Researcher: The target is a DUF2200 domain-containing protein from Intestinibaculum porci, and the binder is a nanobody.

Target sequence: MPSKIYSMSFAKIYPLLVQKVVRKGRLPEEADAVISLLTGYSSEEIHAACEANVDYSTFFANAPHYHEHADALKGRVCNVRVETIEEPLMKQIRQLDLLIDLLAKGKSLEAITSLFGE

Starting nanobody: QVQLVESGGGSVQAGGSLRLSCAASGNTDEIILMGWFRQGPGKEREGVASILTIGGTTYYTDSVKGRFTISQDNAKNTIYLQMNSLKPEDTAMYFCAGSDNIFAVDLKESDFAYWGRGTQVTVSS

Co-folded model of the target and the binder:
Amino acid sequence: MPSKIYSMSFAKIYPLLVQKVVRKGRLPEEADAVISLLTGYSSEEIHAACEANVDYSTFFANAPHYHEHADALKGRVCNVRVETIEEPLMKQIRQLDLLIDLLAKGKSLEAITSLFGE
Amino acid sequence: QVQLVESGGGSVQAGGSLRLSCAASGNTDEIILMGWFRQGPGKEREGVASILTIGGTTYYTDSVKGRFTISQDNAKNTIYLQMNSLKPEDTAMYFCAGSDNIFAVDLKESDFAYWGRGTQVTVSS
Repeated sequence: MPSKIYSMSFAKIYPLLVQKVVRKGRLPEEADAVISLLTGYSSEEIHAACEANVDYSTFFANAPHYHEHADALKGRVCNVRVETIEEPLMKQIRQLDLLIDLLAKGKSLEAITSLFGE
Repeated sequence: QVQLVESGGGSVQAGGSLRLSCAASGNTDEIILMGWFRQGPGKEREGVASILTIGGTTYYTDSVKGRFTISQDNAKNTIYLQMNSLKPEDTAMYFCAGSDNIFAVDLKESDFAYWGRGTQVTVSS
């Protein structure tokens, strides 16, 4: 059974990602920066995707430049190791969740950028 | 520290209605999704319904669609389950649950970190 998250509107998901970092004292722009780093979307394109009400699967499918070294990302979020995920869309979703979680836990944008292989 | 307290359970005849409440208190800032699970006699606990705390988007298991409605009052940190057209098969202990991760929309028990003690719902023929 495919996850319900695939068909969720990005407009419903994006505020949750931002909330995760803002409640830890980070800026909403830092969430945008992490999304941009992974997907190639600009901040304006992120907000346009919200306004267009695209679902999460379409958001990732339309990523202008998904990071070519995204497979270097390793880590556990919600007791799942991202590097072990085989299904491509779920892996992408979990990769973003990992980066947002690291930002919320205090990692700098510079340190997060380095995770992609220096 | 998060506490979830259910109320509103009871006995009702088939075809009747009940409304459950779950009040959340403590460090609720990390909760992004709340929901209801139920465990019938001799059965595994199963997901019933959930709601995103931001935006209010709802999800339901197939067996309750059209009969149950989950809702929230964010000012009171409370969710509700309106249960209409109740059947004997709905007899169960109902648990409020909370999650800090979006993947809990699939209503898998392991994605929920916070749990209430449960409230009994009994539906007689």

What is the site like?

Modeller: It is mostly helical. The target offers hydrophobic side chains at I5, M8, L16, M90 and I93, charged ones including K12, R23, K24, R94 and D97, and a loop from V77 to V80. Numbering is sequential along each chain, with no antibody scheme. Every structure and binding outcome here comes from computation rather than experiment.

Researcher: Each trial edits the best design so far, the parent sequence. What do N101S and D106E do in CDR3?

Modeller: Predicted affinity is lower. S101 still rests against target C78, and E106 keeps the aspartate's hydrogen bonds to target S3 and the K4 backbone. Such similar contacts leave the decline unexplained, and neither edit is kept.

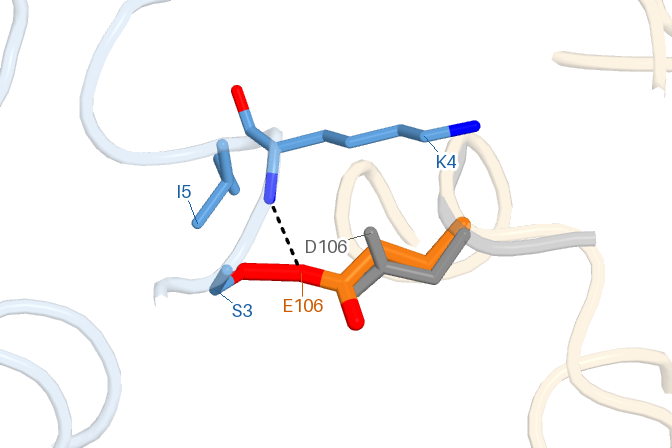
D106E beside target S3, K4 and I5, with the old side chain gray, the new one orange and target residues blue. Here and below, any dashes link polar atoms that lie close in one sampled model; the text counts only contacts that most of the models share.

Researcher: What about N101S with F103L and D106L?

Modeller: The predicted effect is neutral, so the parent sequence stays. S101 trades target C78 for a hydrogen bond to D97, the smaller L103 loses target M90, and L106 replaces hydrogen bonding with packing against target K4 and I5. The nanobody also shifts, and its I102 leaves target I5 and M8, so gains and losses may cancel.

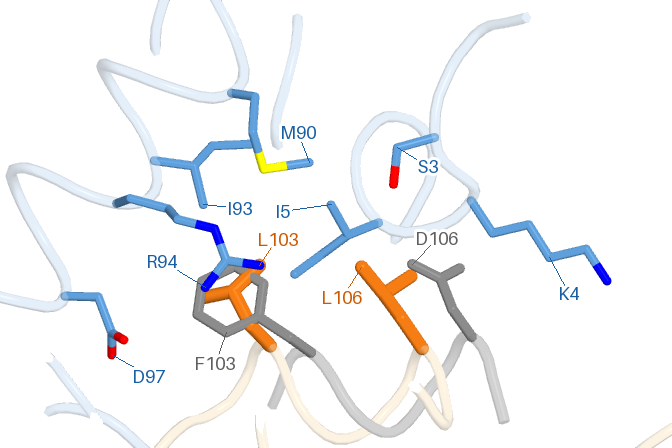
F103L and D106L among target S3, K4, I5, M90, I93, R94 and D97.

Researcher: And G55Y in CDR2, with D100T and N101S in CDR3?

Modeller: This set is expected to enhance affinity, and it is carried forward. Where glycine had no stable contact, Y55 lies against target K12 and L16 and hydrogen-bonds to the K12 backbone. T100 and S101 only graze the target, while binder D111 gains a salt bridge to target R94. The added aromatic surface is a plausible cause, but no edit is isolated.

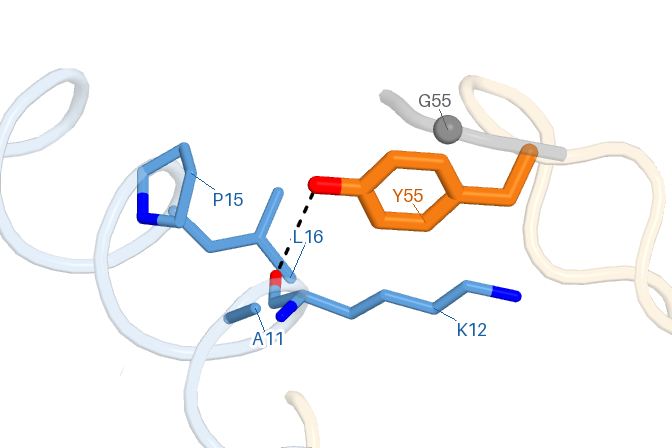
G55Y beside target A11, K12, P15 and L16.

Researcher: How do T57D in CDR2 and F103L in CDR3 fare?

Modeller: Predicted affinity is higher, and both join the parent sequence. T57 hardly reached target K12, whereas the negatively charged D57 forms a salt bridge with it. L103 gives up target V77 but keeps I5, M90, I93, R94 and D97. Binder S101 also gains a hydrogen bond to target D97, and the S110 backbone gains one to the backbone of target N79. Charge pairing may help, though the credit cannot be divided.

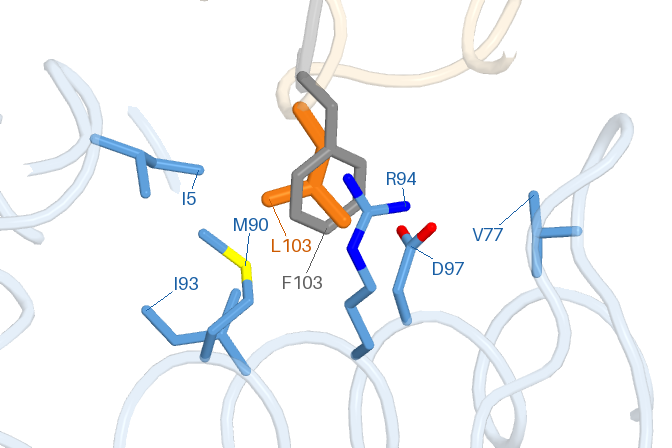
F103L among target I5, V77, M90, I93, R94 and D97.

Researcher: What follows from D29Q in CDR1, with L103Y and S110H in CDR3?

Modeller: The predicted effect is strongly negative. Q29 keeps the aspartate's contacts with target R23. Y103 gains a hydrogen bond to target D97 but loses M90, and H110 loses the backbone bond to target N79, only brushing C78 and V80. Either larger CDR3 side chain may fit poorly, and the set is dropped.

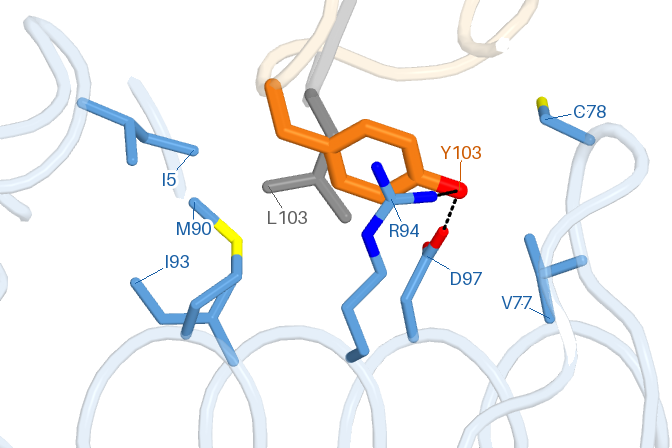
L103Y among target I5, M90, I93, R94 and D97.

Researcher: What about V105S and D111F, both in CDR3?

Modeller: They are expected to reduce affinity greatly. In the parent sequence, V105 sits against target M8 and D111 pairs with target R94. The variant cannot be placed reliably, so its contacts are unknown, but serine offers less hydrophobic surface and phenylalanine cannot form a salt bridge.

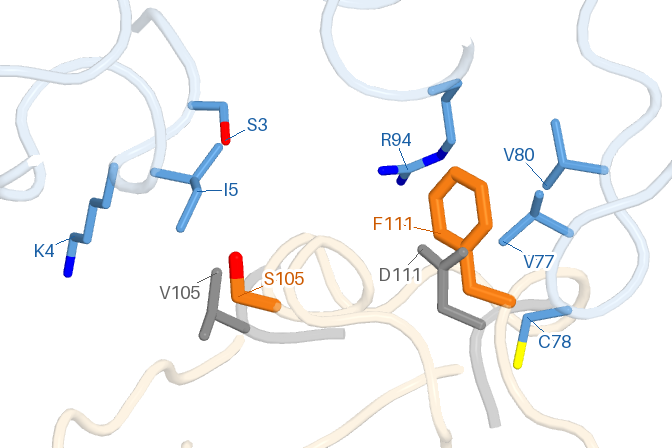
D111F and V105S with target S3, K4, I5, V77, C78, V80 and R94.

Researcher: And Y59K in CDR2 with D111E?

Modeller: Predicted affinity is far lower, with no dependable binding geometry. Y59 lay against target K4, where a lysine might be repelled. Glutamate keeps the charge that paired with target R94, but its extra length may not suit that pairing. Either edit could be responsible.

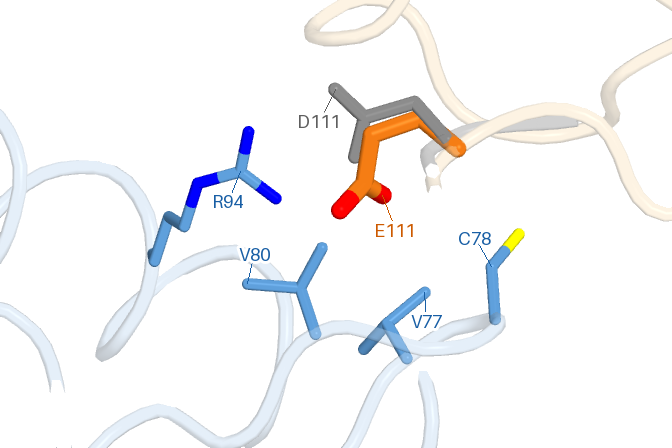
D111E overlaid on the parent sequence's pose, with target V77, C78, V80 and R94.

Researcher: What do D106L and S110G do in CDR3?

Modeller: The predicted effect is positive, and both are kept. L106 exchanges the aspartate's hydrogen bonds to target S3 and K4 for packing against I5 and M90, and binder V105 now reaches target I5 too. G110 preserves the bond to target N79, which uses only backbone atoms. Fuller coverage of the hydrophobic patch is a reasonable inference, though D106L was also in an earlier neutral set, so context or glycine may matter.

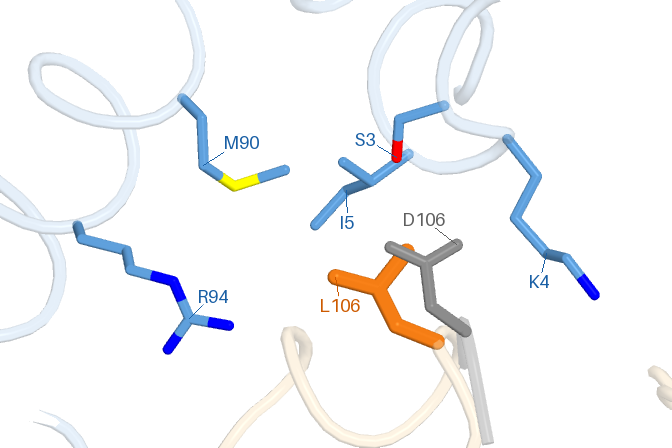
D106L beside target S3, K4, I5, M90 and R94.

Researcher: How about I31L in CDR1 and L107I in CDR3?

Modeller: Predicted affinity is about the same. Neither position has a lasting contact with the target before or after these swaps between similar side chains. The parent sequence stays.

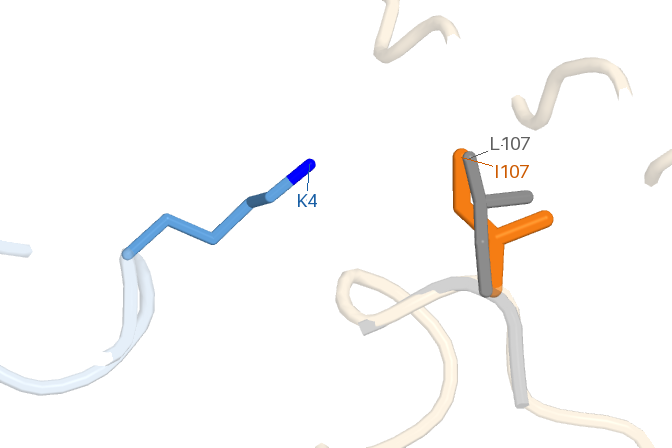
L107I shown with target K4.

Researcher: And L33V in CDR1 with L52I in CDR2?

Modeller: The predicted effect is neutral, and neither is adopted. Position 33 stays out of the interface, while position 52 goes from skimming target M8 and L16 to skimming M8 alone. Binder I102 gains packing against target L16, which may offset packing lost by binder V105 and L106.

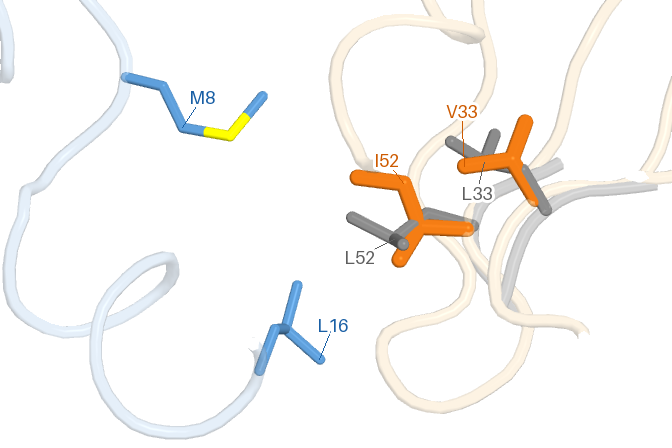
L52I and L33V with target M8 and L16.

Researcher: What happens with D29G and I31L in CDR1?

Modeller: They are expected to leave affinity essentially unchanged, and are not kept. Position 29 hydrogen-bonds to target R23 through its backbone, which glycine can also do. Position 31 still has no stable partner.

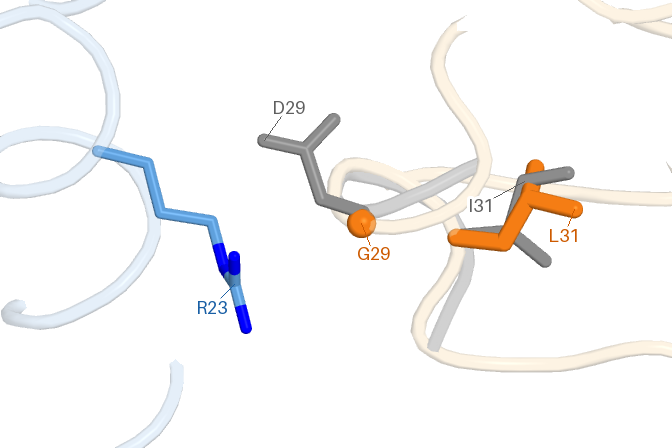
D29G and I31L with target R23.

Researcher: What if D29G comes with I54A in CDR2 and L107I?

Modeller: Predicted affinity is again level, so the parent sequence stands. G29 keeps the bond to target R23, and I107 stays off the target. I54 only grazed target L16 and Q19, and alanine still grazes L16, so shortening it probably removes little.

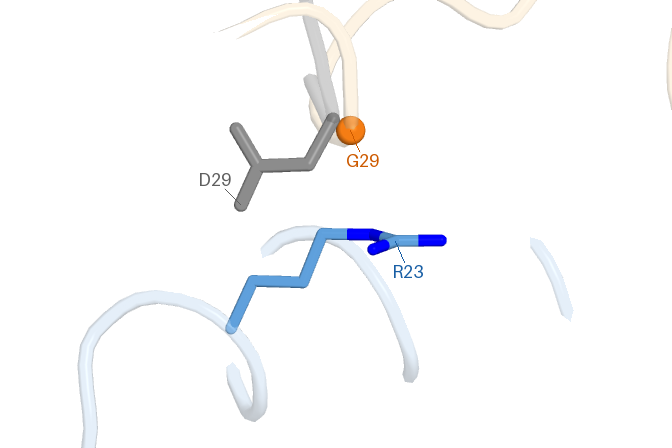
D29G beside target R23.

Researcher: How does the pairing of D57L and L103Y fare?

Modeller: It is expected to reduce affinity sharply. Uncharged L57 loses the salt bridge to target K12, and Y103 keeps target I93 and R94 but loses I5 and D97. A new salt bridge from binder D29 to target R23 does not compensate. Both trials containing L103Y fare much worse, suggesting that tyrosine suits this spot poorly, although it never appears alone.

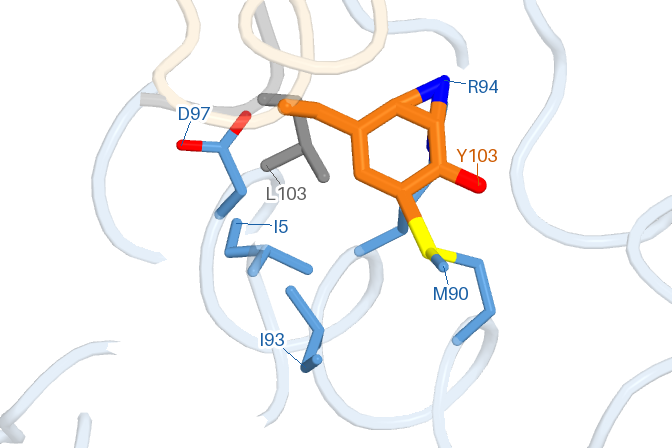
L103Y among target I5, M90, I93, R94 and D97.

Researcher: What about G110R, D111R and A113V in CDR3?

Modeller: The predicted effect is strongly negative, and no trustworthy arrangement of the complex emerges. Previously G110 bonded to target N79, D111 paired with target R94, and A113 lightly touched target C78. Arginine at 111 reverses the charge facing that target arginine, so repulsion is plausible, as is crowding near the target loop.

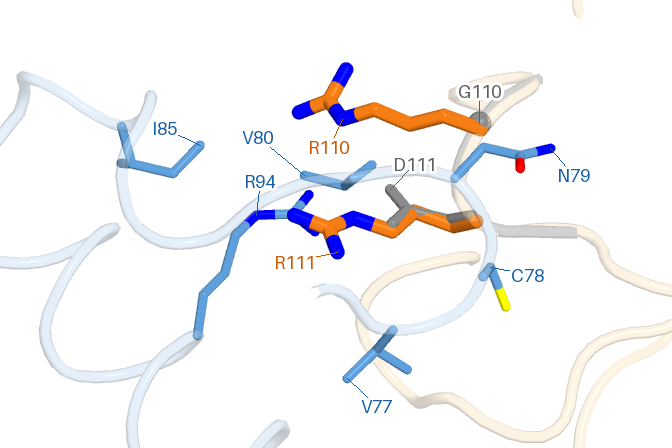
G110R and D111R overlaid on the parent sequence's pose, with target V77, C78, N79, V80, I85 and R94.

Researcher: And I54Y, L103T and D111N together?

Modeller: Predicted affinity is much lower, and the nanobody's placement is too uncertain to read contacts. Threonine offers less hydrophobic surface than leucine did to target I5 and I93, asparagine lacks the charge for target R94, and tyrosine adds bulk near target L16 and Q19. Any of these might contribute.

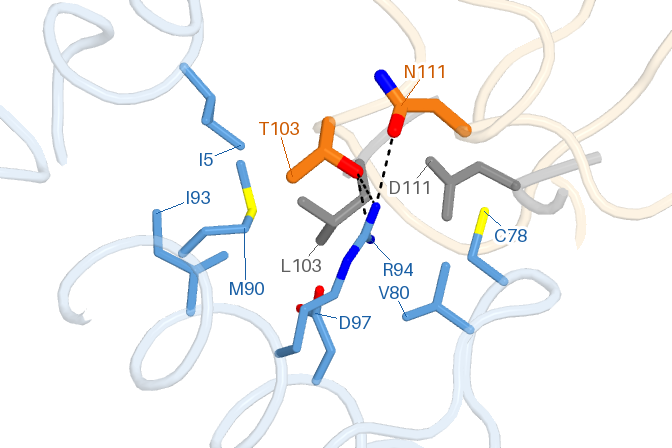
L103T and D111N with target I5, C78, V80, M90, I93, R94 and D97.

Researcher: What do V105M and L106K do?

Modeller: They are expected to reduce affinity by a large margin. V105 and L106 together covered target I5, M8 and M90, and the variant has no reliable pose to compare. Lysine would bring a charge to that hydrophobic patch, and methionine may be too long for valine's place.

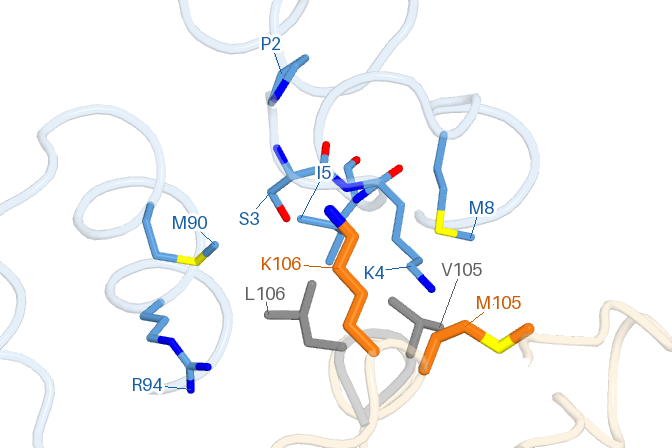
L106K and V105M overlaid on the parent sequence's pose, with target K4, I5, M8, M90 and R94.

Researcher: How about L106D with G110E?

Modeller: The predicted effect is heavily negative, with no settled pose. Aspartate presumably forfeits leucine's packing against target I5 and M90. Yet an earlier parent sequence had D106 and a defined interface, and it differs from this variant only in having serine at 110. That points to glutamate being poorly tolerated beside target N79.

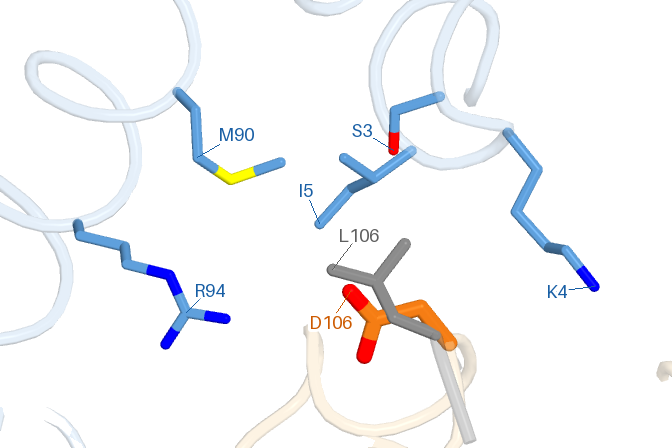
L106D overlaid on the parent sequence's pose, with target S3, K4, I5, M90 and R94.

Researcher: And L52I with Y55F in CDR2?

Modeller: Predicted affinity is lower. Lacking the hydroxyl, F55 loses the hydrogen bond to the target K12 backbone and lies against P15 and L16. I52 packs more closely against target L16, while binder I102 and V105 lose hydrophobic contacts. Since L52I was part of a neutral pair earlier, Y55F is the likelier cause.

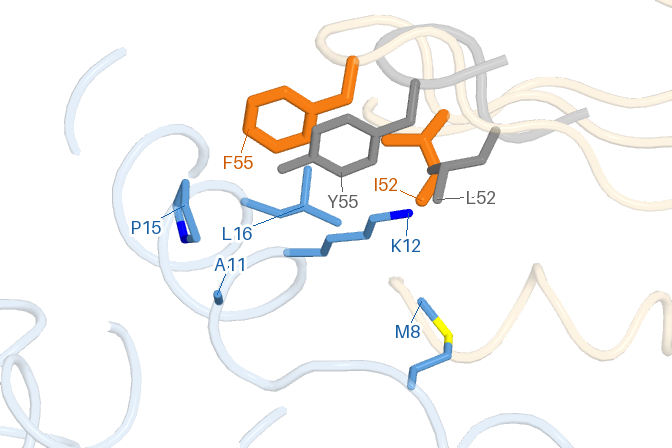
Y55F and L52I with target M8, A11, K12, P15 and L16.

Researcher: Which design is best overall?

Modeller: The one carrying G55Y, T57D, D100T, N101S, F103L, D106L and S110G. Its predicted affinity is far higher than the starting nanobody's, and its interface is modelled with confidence.

Final sequence: QVQLVESGGGSVQAGGSLRLSCAASGNTDEIILMGWFRQGPGKEREGVASILTIYGDTYYTDSVKGRFTISQDNAKNTIYLQMNSLKPEDTAMYFCAGSTSILAVLLKEGDFAYWGRGTQVTVSS

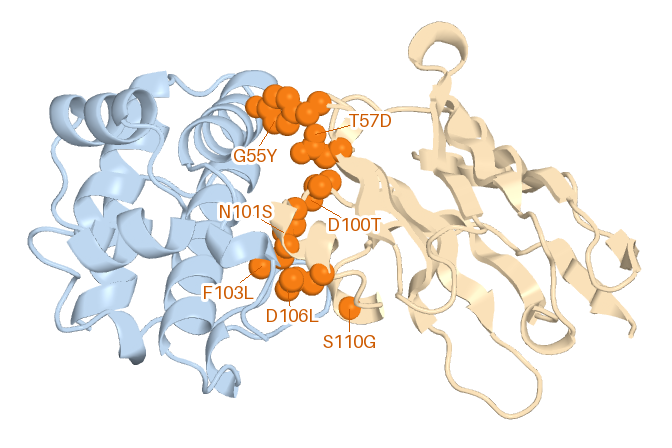
The whole final complex, with the target pale blue, the binder pale orange and side chains that differ from the start as orange spheres.

Researcher: What does this target want from a binder?

Modeller: The predictions favor aliphatic side chains in CDR3, with I102, L103, V105 and L106 covering the target patch formed by I5, M8, M90 and I93. Around it they favor acids facing basic residues: binder D111 with target R94, D57 with target K12, and the unedited E30 with target K24. In CDR2, tyrosine at 55 supplies both packing and a hydrogen bond, and Y59 rests against target K4. Small residues suit binder 101, where serine bonds to target D97, and 110, whose backbone meets target N79.

Binder 29 tolerates glycine, 54 tolerates alanine, and 31, 33 and 107 accept conservative swaps, all without predicted gain. Because the edits come in groups, the warnings are inferences, but the predictions argue against replacing binder D111, D57, Y55 or Y59, and against tyrosine or threonine at 103, serine or methionine at 105, charge at 106, and large side chains at 110.